Designing a minibinder against NusA

The target is transcription elongation factor NusA from Thermoprotei, possibly a single domain of it.

Target sequence: MCTVCVKSGILCPRCQSLVDRGEYDEVDMEVQKALLELEEKTHWPQLKDLVYHKSYKTNNLYIIVVSGSHLPPYFIAKFARKISEKLKSKVRIVEKTSSLKKMAAQLLVPANVLGVNILWLPDGSWQSIVRVPKKDSRLLPAKKENLEEILTKLSEMVVKIRFE

Starting binder sequence: GYKTIYYYYYMDINEDNKVYQRVYKLQKKIQRLKKKGKNERKIQRLQRRIFRILRRYARTSGDIKIIPKIA

Modelled complex:
Amino acid sequence: MCTVCVKSGILCPRCQSLVDRGEYDEVDMEVQKALLELEEKTHWPQLKDLVYHKSYKTNNLYIIVVSGSHLPPYFIAKFARKISEKLKSKVRIVEKTSSLKKMAAQLLVPANVLGVNILWLPDGSWQSIVRVPKKDSRLLPAKKENLEEILTKLSEMVVKIRFE
Amino acid sequence: GYKTIYYYYYMDINEDNKVYQRVYKLQKKIQRLKKKGKNERKIQRLQRRIFRILRRYARTSGDIKIIPKIA
Repeated sequence: MCTVCVKSGILCPRCQSLVDRGEYDEVDMEVQKALLELEEKTHWPQLKDLVYHKSYKTNNLYIIVVSGSHLPPYFIAKFARKISEKLKSKVRIVEKTSSLKKMAAQLLVPANVLGVNILWLPDGSWQSIVRVPKKDSRLLPAKKENLEEILTKLSEMVVKIRFE
Repeated sequence: GYKTIYYYYYMDINEDNKVYQRVYKLQKKIQRLKKKGKNERKIQRLQRRIFRILRRYARTSGDIKIIPKIA
């Protein structure tokens, strides 16, 4: 979404089309406004290379999906903390990659991801299974079903979390 | 009584595995065709191709497990 639309809250036809198609929603607008304000205030060089993809909100947790050429852990932690202060909510940063395992690991911290498997069913459908230790089930940052839905949207495949 | 045994294919995700990549490309093609809302016959053909690849690879590798399920 463009800078002018985010700042003004008035969407141009292109940005309105993105919202109408469901590619962005009010959570994305809220997060992007906070990002813009942070960028204007801090001048962190890593923010220049940050690419915003999508955000999700479940309960009092924002999940912010980004990418970039250099996102070291210390920057991610600092970034998450500052955005959390602005949004007055918990924030989890997920780096968008082609690896479901890496995205799930970032989303589910401190719960451990043992691995990811694909199950092909006789009817021709398939599912991705994210395996998590049973002892870690209480460590999930949100309800299992909400996390499955987010991972499904990010991977564009049906994702289930299995405790074992 | 008569029991029907169904088989599932189960595989670790490994982006460096050429069989996984081949199947993944076919899966993405099926997803695109489903979004268009037509091409059911082509989708079924692609699904059969995926199972042929999985069955062949399961014979020659331990990377794919065949899981029986009793209906």

Every structure and outcome here comes from computation, and no affinity has been measured.

Variant 1. What does I13V do? Binder I13, in the loop after the first strand, forms a backbone hydrogen bond with target V116 and rests against V116, N117 and I118. Result: The edit is predicted to strengthen binding and enters the parent sequence. Valine keeps these contacts, and binder E15 gains a hydrogen bond to target S99. The smaller side chain may let the loop settle more comfortably.

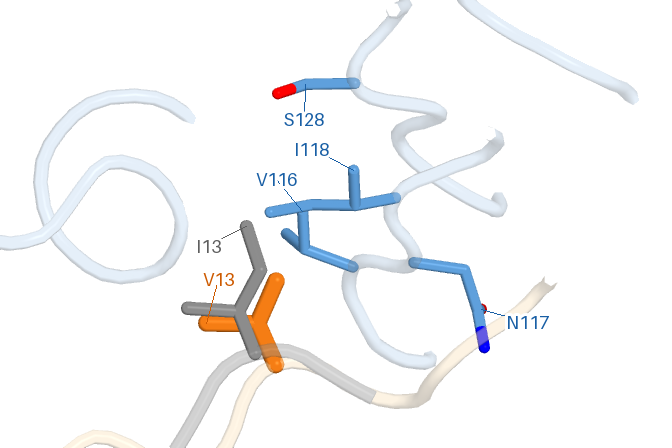
I13V near target V116, N117 and I118, with the old side chain gray, the new one orange and target residues blue. These views use one predicted model apiece and draw its polar contacts as dashes; some don't hold up in repeat predictions, and the text doesn't count them.

Variant 2. How does V13N+E15Y fare? In the binder's loop, V13 lies against target V116, N117 and I118, while E15 hydrogen-bonds to target S99. Result: The predicted effect is strongly negative, and the binder can no longer be placed reliably. Polar asparagine may suit the largely hydrophobic patch poorly, or tyrosine may crowd the loop; the pair cannot tell us which.

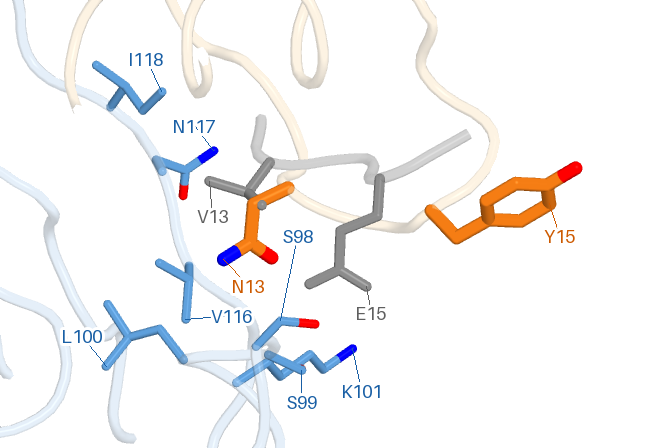
V13N+E15Y beside target S99, V116, N117 and I118.

Variant 3. What happens with Y6L? Y6, on the binder's first strand, leans on target P122. Result: This is expected to hurt binding. Leucine still reaches P122, so the contacts alone do not explain the loss, though a flat aromatic ring often covers proline better than a branched chain does.

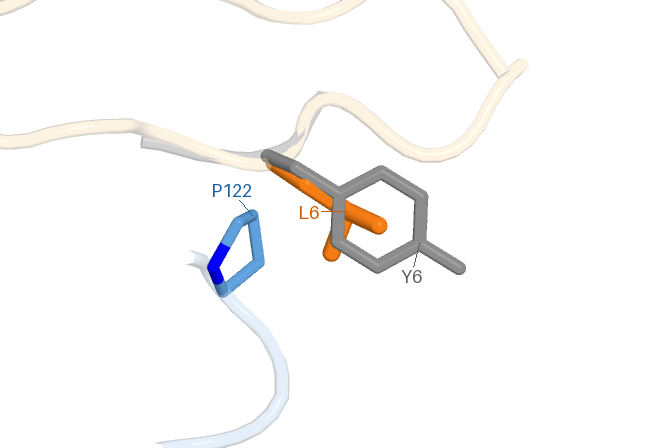
Y6L next to target P122.

Variant 4. And Y9L, along the same strand? Binder Y9 pairs with target W120 through backbone hydrogen bonding and also lies against that residue. Result: The edit is computed to be unfavorable. Both interactions survive with leucine. Tyrosine may offer a better surface to tryptophan, or support the strand better.

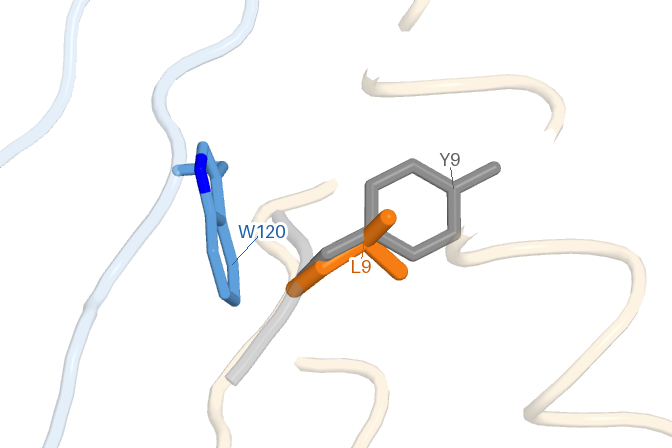
Y9L next to target W120.

Variant 5. What about Y9H+K28P? Binder Y9 pairs with target W120, and K28, in the binder's first helix, forms a salt bridge with target E156. Result: The pair is predicted to be severely damaging, leaving no trustworthy bound arrangement. Proline removes the positive charge and tends to break helices, a plausible cause, but the smaller ring at position 9 may contribute.

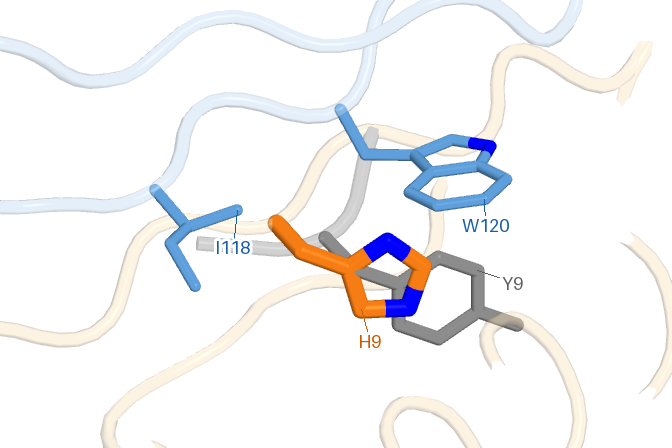
Y9H, with target I118 and W120.

Variant 6. What follows from E15D+I50V? Binder E15 hydrogen-bonds to target S99, while I50, in the second helix, only grazes target W120. Result: Predicted binding weakens sharply, and the binder's placement becomes uncertain. Each edit removes just one carbon. Aspartate might fall short of S99 and valine might loosen the binder's core, but the size of the effect is unexplained.

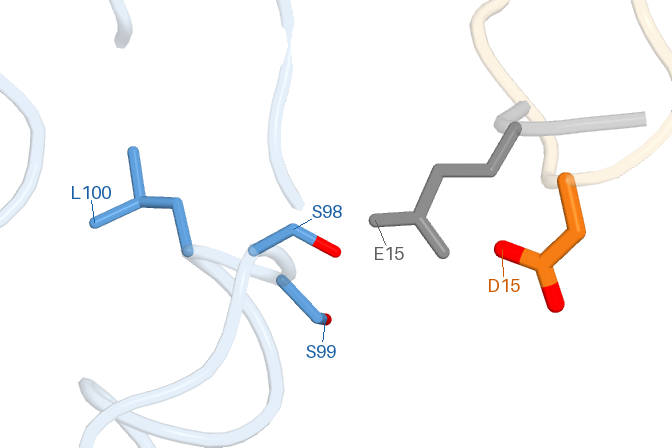
E15D near target S98, S99 and L100, with the variant laid onto the earlier design's pose.

Variant 7. How does the first helix respond to V23L+Q27M? Binder V23 touches target W120, and Q27 touches target W126. Result: The predicted effect is positive, and both edits join the parent sequence. L23 stays on W120, while M27 reaches target I118, W120, W126 and M157. Binder I50 now also rests on W120. Flexible, nonpolar methionine seems well suited to this hydrophobic surface, although its share cannot be separated from leucine's.

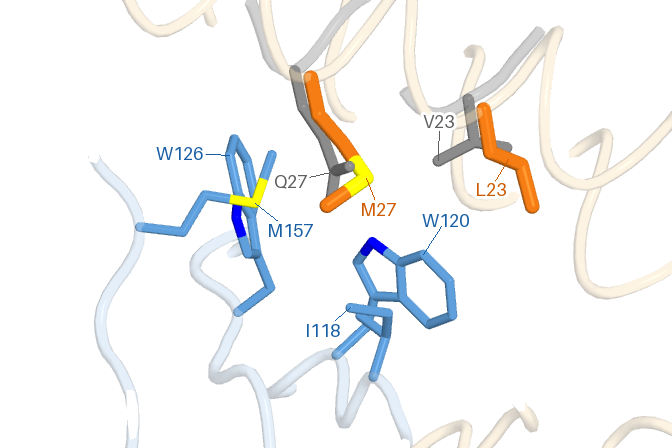
V23L+Q27M among target I118, W120, W126 and M157.

Variant 8. What does K28E+F51P do? Binder K28 forms the salt bridge with target E156, and F51, in the second helix, covers target W120 and G124. Result: The variant is predicted to weaken binding. Neither new residue holds a lasting contact, and binder E15 loses its bond to target S99. Binder Y10 and I50 pick up contacts with target R162 and W126, respectively. Charge repulsion, the missing ring and a disturbed helix could each outweigh those gains.

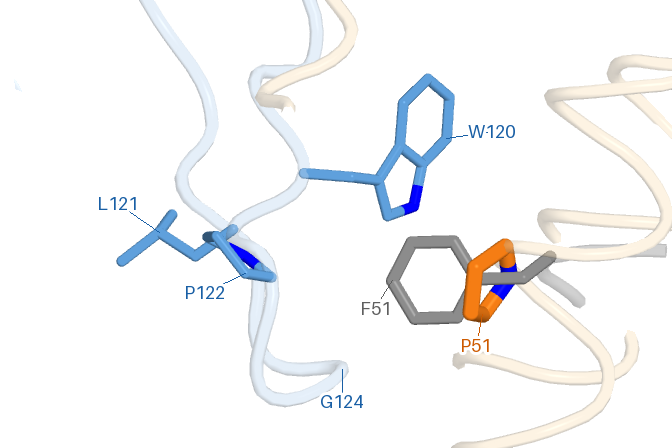
F51P near target W120 and G124.

Variant 9. What is the effect of L54F? L54, in the binder's second helix, sits against target W120. Result: This single edit is computed to be highly unfavorable. Phenylalanine still touches W120, so no lost contact accounts for it. Perhaps the larger, rigid ring fits badly between the tryptophan and the rest of the binder.

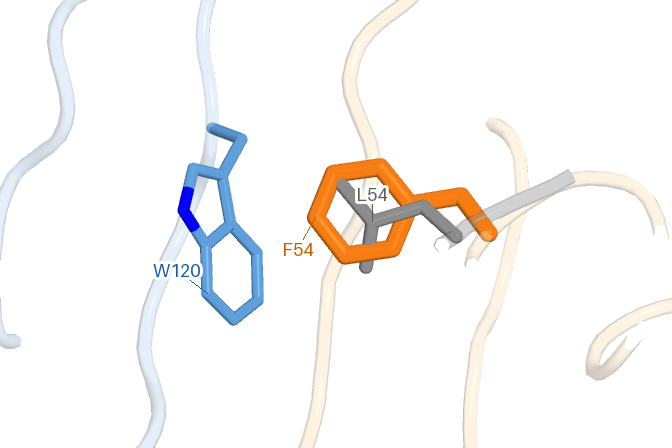
L54F beside target W120.

Variant 10. How does Y6V+I30R compare? Binder Y6 lies on target P122, and I30, in the first helix, lies on target W126. Result: The combination is expected to hurt. Both contacts persist, and binder K28 gains a hydrogen bond to the backbone of target S155. However, binder M27 leaves target M157 and binder I50 leaves target W120. Losing the ring at position 6 may cost something, as in variant 3, and arginine may unsettle the hydrophobic packing.

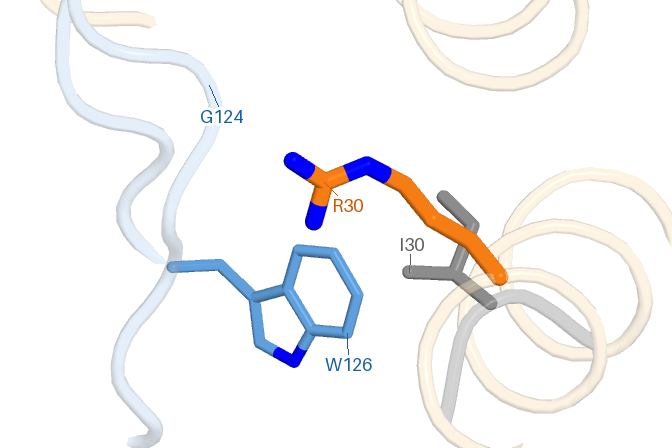
I30R near target G124 and W126.

Variant 11. What about Y24R? Y24, in the binder's first helix, touches target M157. Result: Predicted binding is essentially unchanged, and the parent sequence keeps tyrosine. Arginine finds no regular partner, and the binder also loses the E15 bond to target S99 and the M27 contact with target M157. These interactions appear dispensable in this setting.

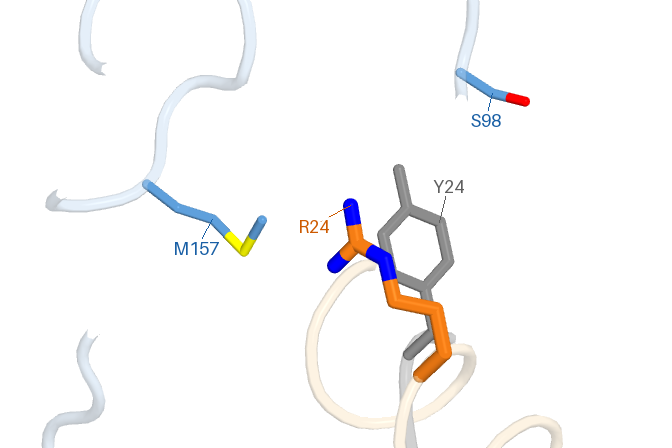
Y24R near target S98 and M157.

Variant 12. What comes of M11L+Q31V? On the binder's first strand, M11 pairs with the backbone of target I118 and touches W120. In the first helix, Q31 contacts target W126 and M157 and hydrogen-bonds to the backbone of E156. Result: The pair is predicted to be advantageous and is carried forward. L11 keeps methionine's contacts and adds a backbone hydrogen bond to target N117. V31 gives up the bond to E156 but stays on W126 and M157, where a nonpolar side chain plausibly fits better. Binder E15 now nestles against target S99 and binder K28 against target M157, while binder L23 slips away from W120.

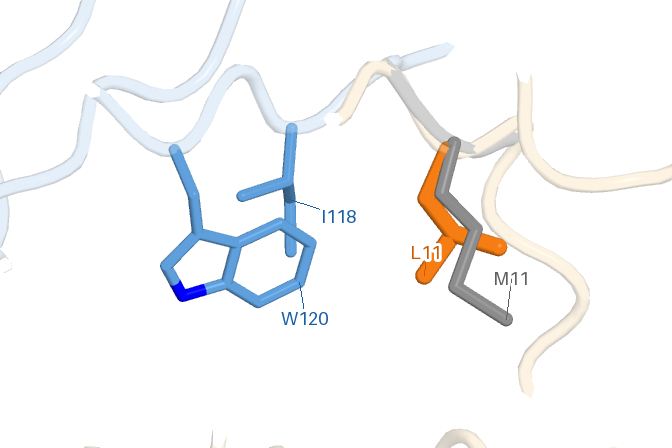
M11L beside target I118 and W120.

Variant 13. How does Y9R+L23A fare? Binder Y9 pairs with and rests on target W120, which binder L23 now only brushes. Result: The predicted effect is strongly negative. The binder shifts, leaving R9 and A23 with only faint contacts. Binder L11 takes over the backbone pairing with W120, binder Y6 loses target P122, and binder Y8 loses target L119 and L121. The strand appears to slip out of register, which either edit could encourage.

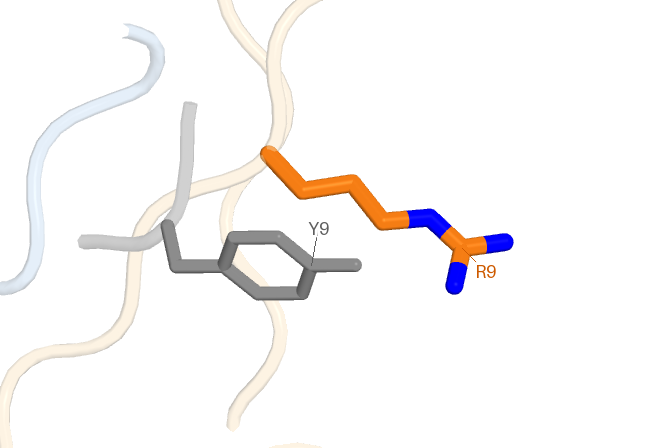
Y9R with the old binder laid onto the new pose, where no target residue is close enough to be drawn.

Variant 14. What does L11M+K42R change? Binder L11 hydrogen-bonds through its backbone to target N117 and I118 and touches W120. K42, in the second helix, has no persistent target partner. Result: The edits are predicted to be tolerated, with no real gain, and are not kept. M11 loses the N117 bond, but binder Y10 forms one, and binder L23 returns to W120. R42 stays out of the interface, so that conservative swap probably matters little.

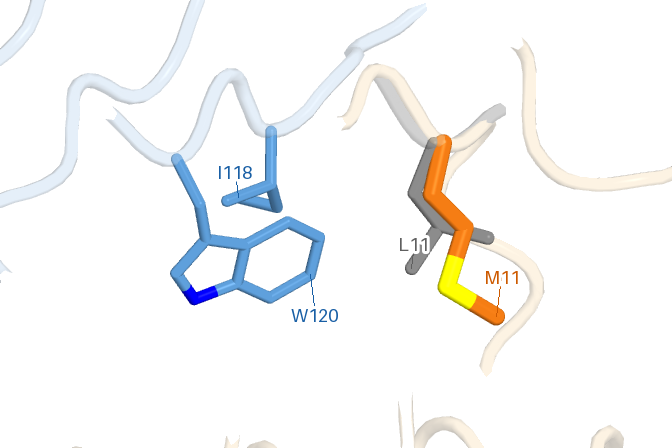
L11M near target I118 and W120.

Variant 15. What happens with E15S+Q47H? Binder E15 touches and hydrogen-bonds to target S99, while Q47, in the second helix, lies against target G124. Result: This is expected to hurt binding badly. S15 loses its hold on the target. H47 keeps G124, adds a hydrogen bond to its backbone and reaches W126. Yet binder Y10 loses target L119, and binder L11 loses its N117 bond and W120 contact. The local gain seems to come with a loosened strand, though neither edit can be singled out.

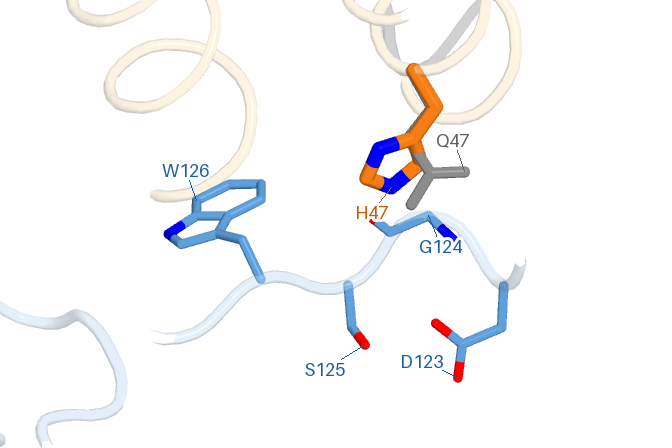
Q47H near target G124 and W126.

Variant 16. What does L11M do alone? Binder L11 has backbone bonds to target N117 and I118 and rests on W120. Result: The predicted effect is neutral, so leucine stays. Methionine preserves these interactions, and binder L23 regains W120. Since the two residues seem interchangeable here, the gain in variant 12 probably comes mainly from Q31V.

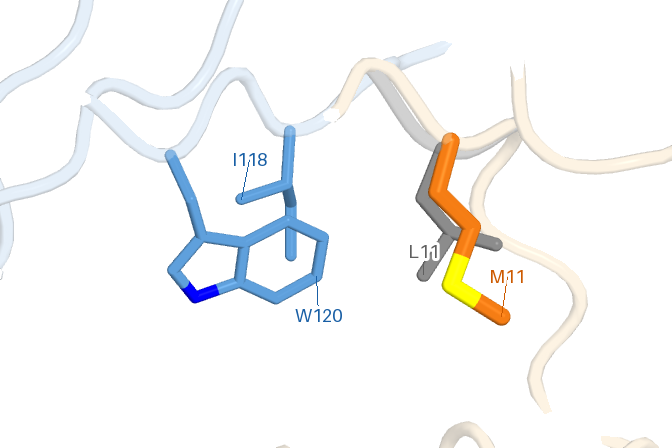
L11M alone, with target I118 and W120.

Variant 17. And L11I+I30R? Binder L11 contacts target W120 from the paired strand, and binder I30 contacts target W126. Result: Binding is predicted to weaken greatly. I11 keeps its backbone bonds but leans on target I118 instead of W120. R30 stays on W126, and new hydrogen bonds link binder R30 and K28 to the backbones of target G124 and S155, respectively. Meanwhile binder V31 loses target M157, and binder Q47 and F51 lose G124. Isoleucine's branching near the backbone and arginine's length may both disturb the packing.

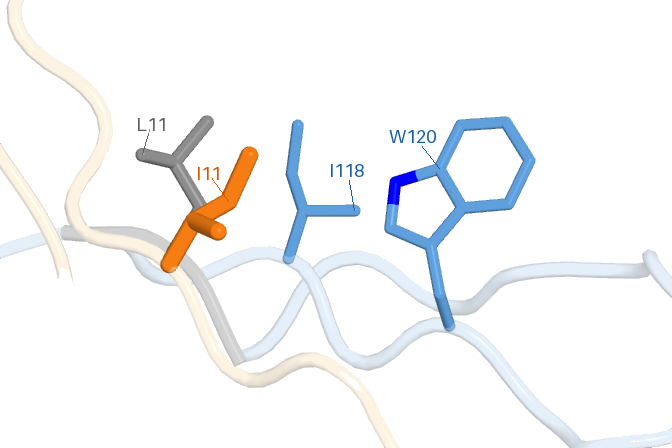
L11I beside target I118 and W120.

Variant 18. What does D12Q do? D12, at the end of the binder's first strand, hydrogen-bonds to target N117. Result: The edit is computed to make little difference and is not kept. Glutamine only skims target V116, N117 and R131, and binder L11 loses its bond to N117. Those bonds appear less important than the neighboring strand pairing.

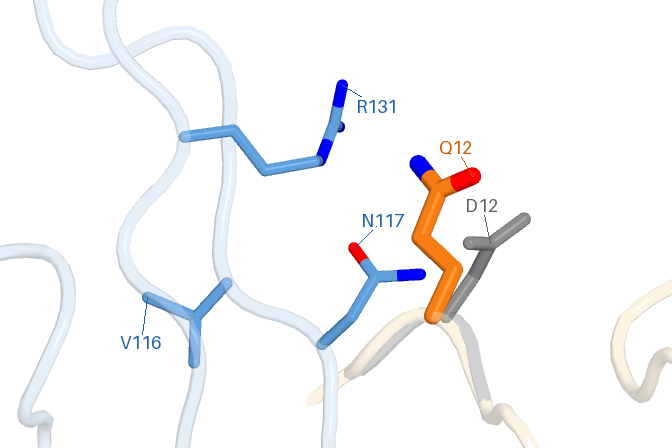
D12Q near target V116, N117 and R131.

The best design overall is variant 12, which carries M11L+I13V+V23L+Q27M+Q31V. It has a confidently modelled interface and is predicted to bind far better than the starting binder.

Final binder sequence: GYKTIYYYYYLDVNEDNKVYQRLYKLMKKIVRLKKKGKNERKIQRLQRRIFRILRRYARTSGDIKIIPKIA

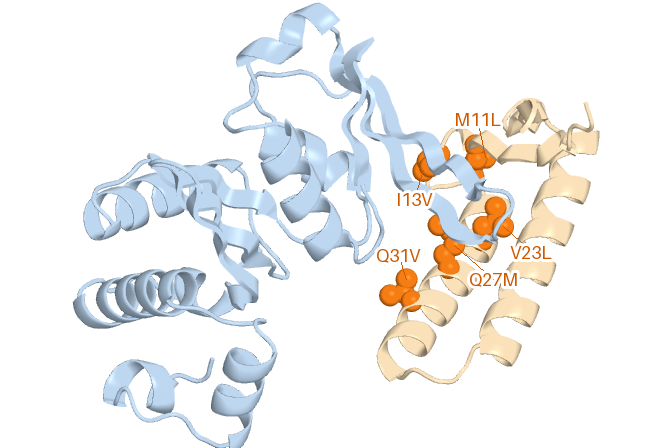
The final complex, with the target pale blue, the binder pale orange and the side chains that differ from the start shown as orange spheres.

So what does this target want? The predictions favor a binder strand paired with target V116, I118 and W120 through the backbones of binder positions 13, 11 and 9. They prefer tyrosine to leucine at 6 and 9, valine to isoleucine at 13, and accept leucine or methionine at 11. Binder Y8 and Y10 cover target L119 and its neighbors, though neither is varied here.

The predictions also favor nonpolar helix side chains over target I118, W120, W126 and M157: methionine at binder position 27 (introduced with L23), isoleucine at 30, valine at 31, and I50, F51 and L54 in the second helix. At the edges, the best model places binder K28 and K35 against target E156, and binder E15 against target S99. Every replacement of K28 or E15 is computed to be unfavorable, but always alongside another edit. Binder positions 12, 24 and 42 tolerate the substitutions tried.

The clearest thing to avoid, by these predictions, is phenylalanine at binder position 54. Helix prolines and arginine at 9 or 30 are also suspect, on evidence from paired edits only. Extra hydrogen bonds at the rim are not expected to pay when the strand or the packing around the target's tryptophans loosens.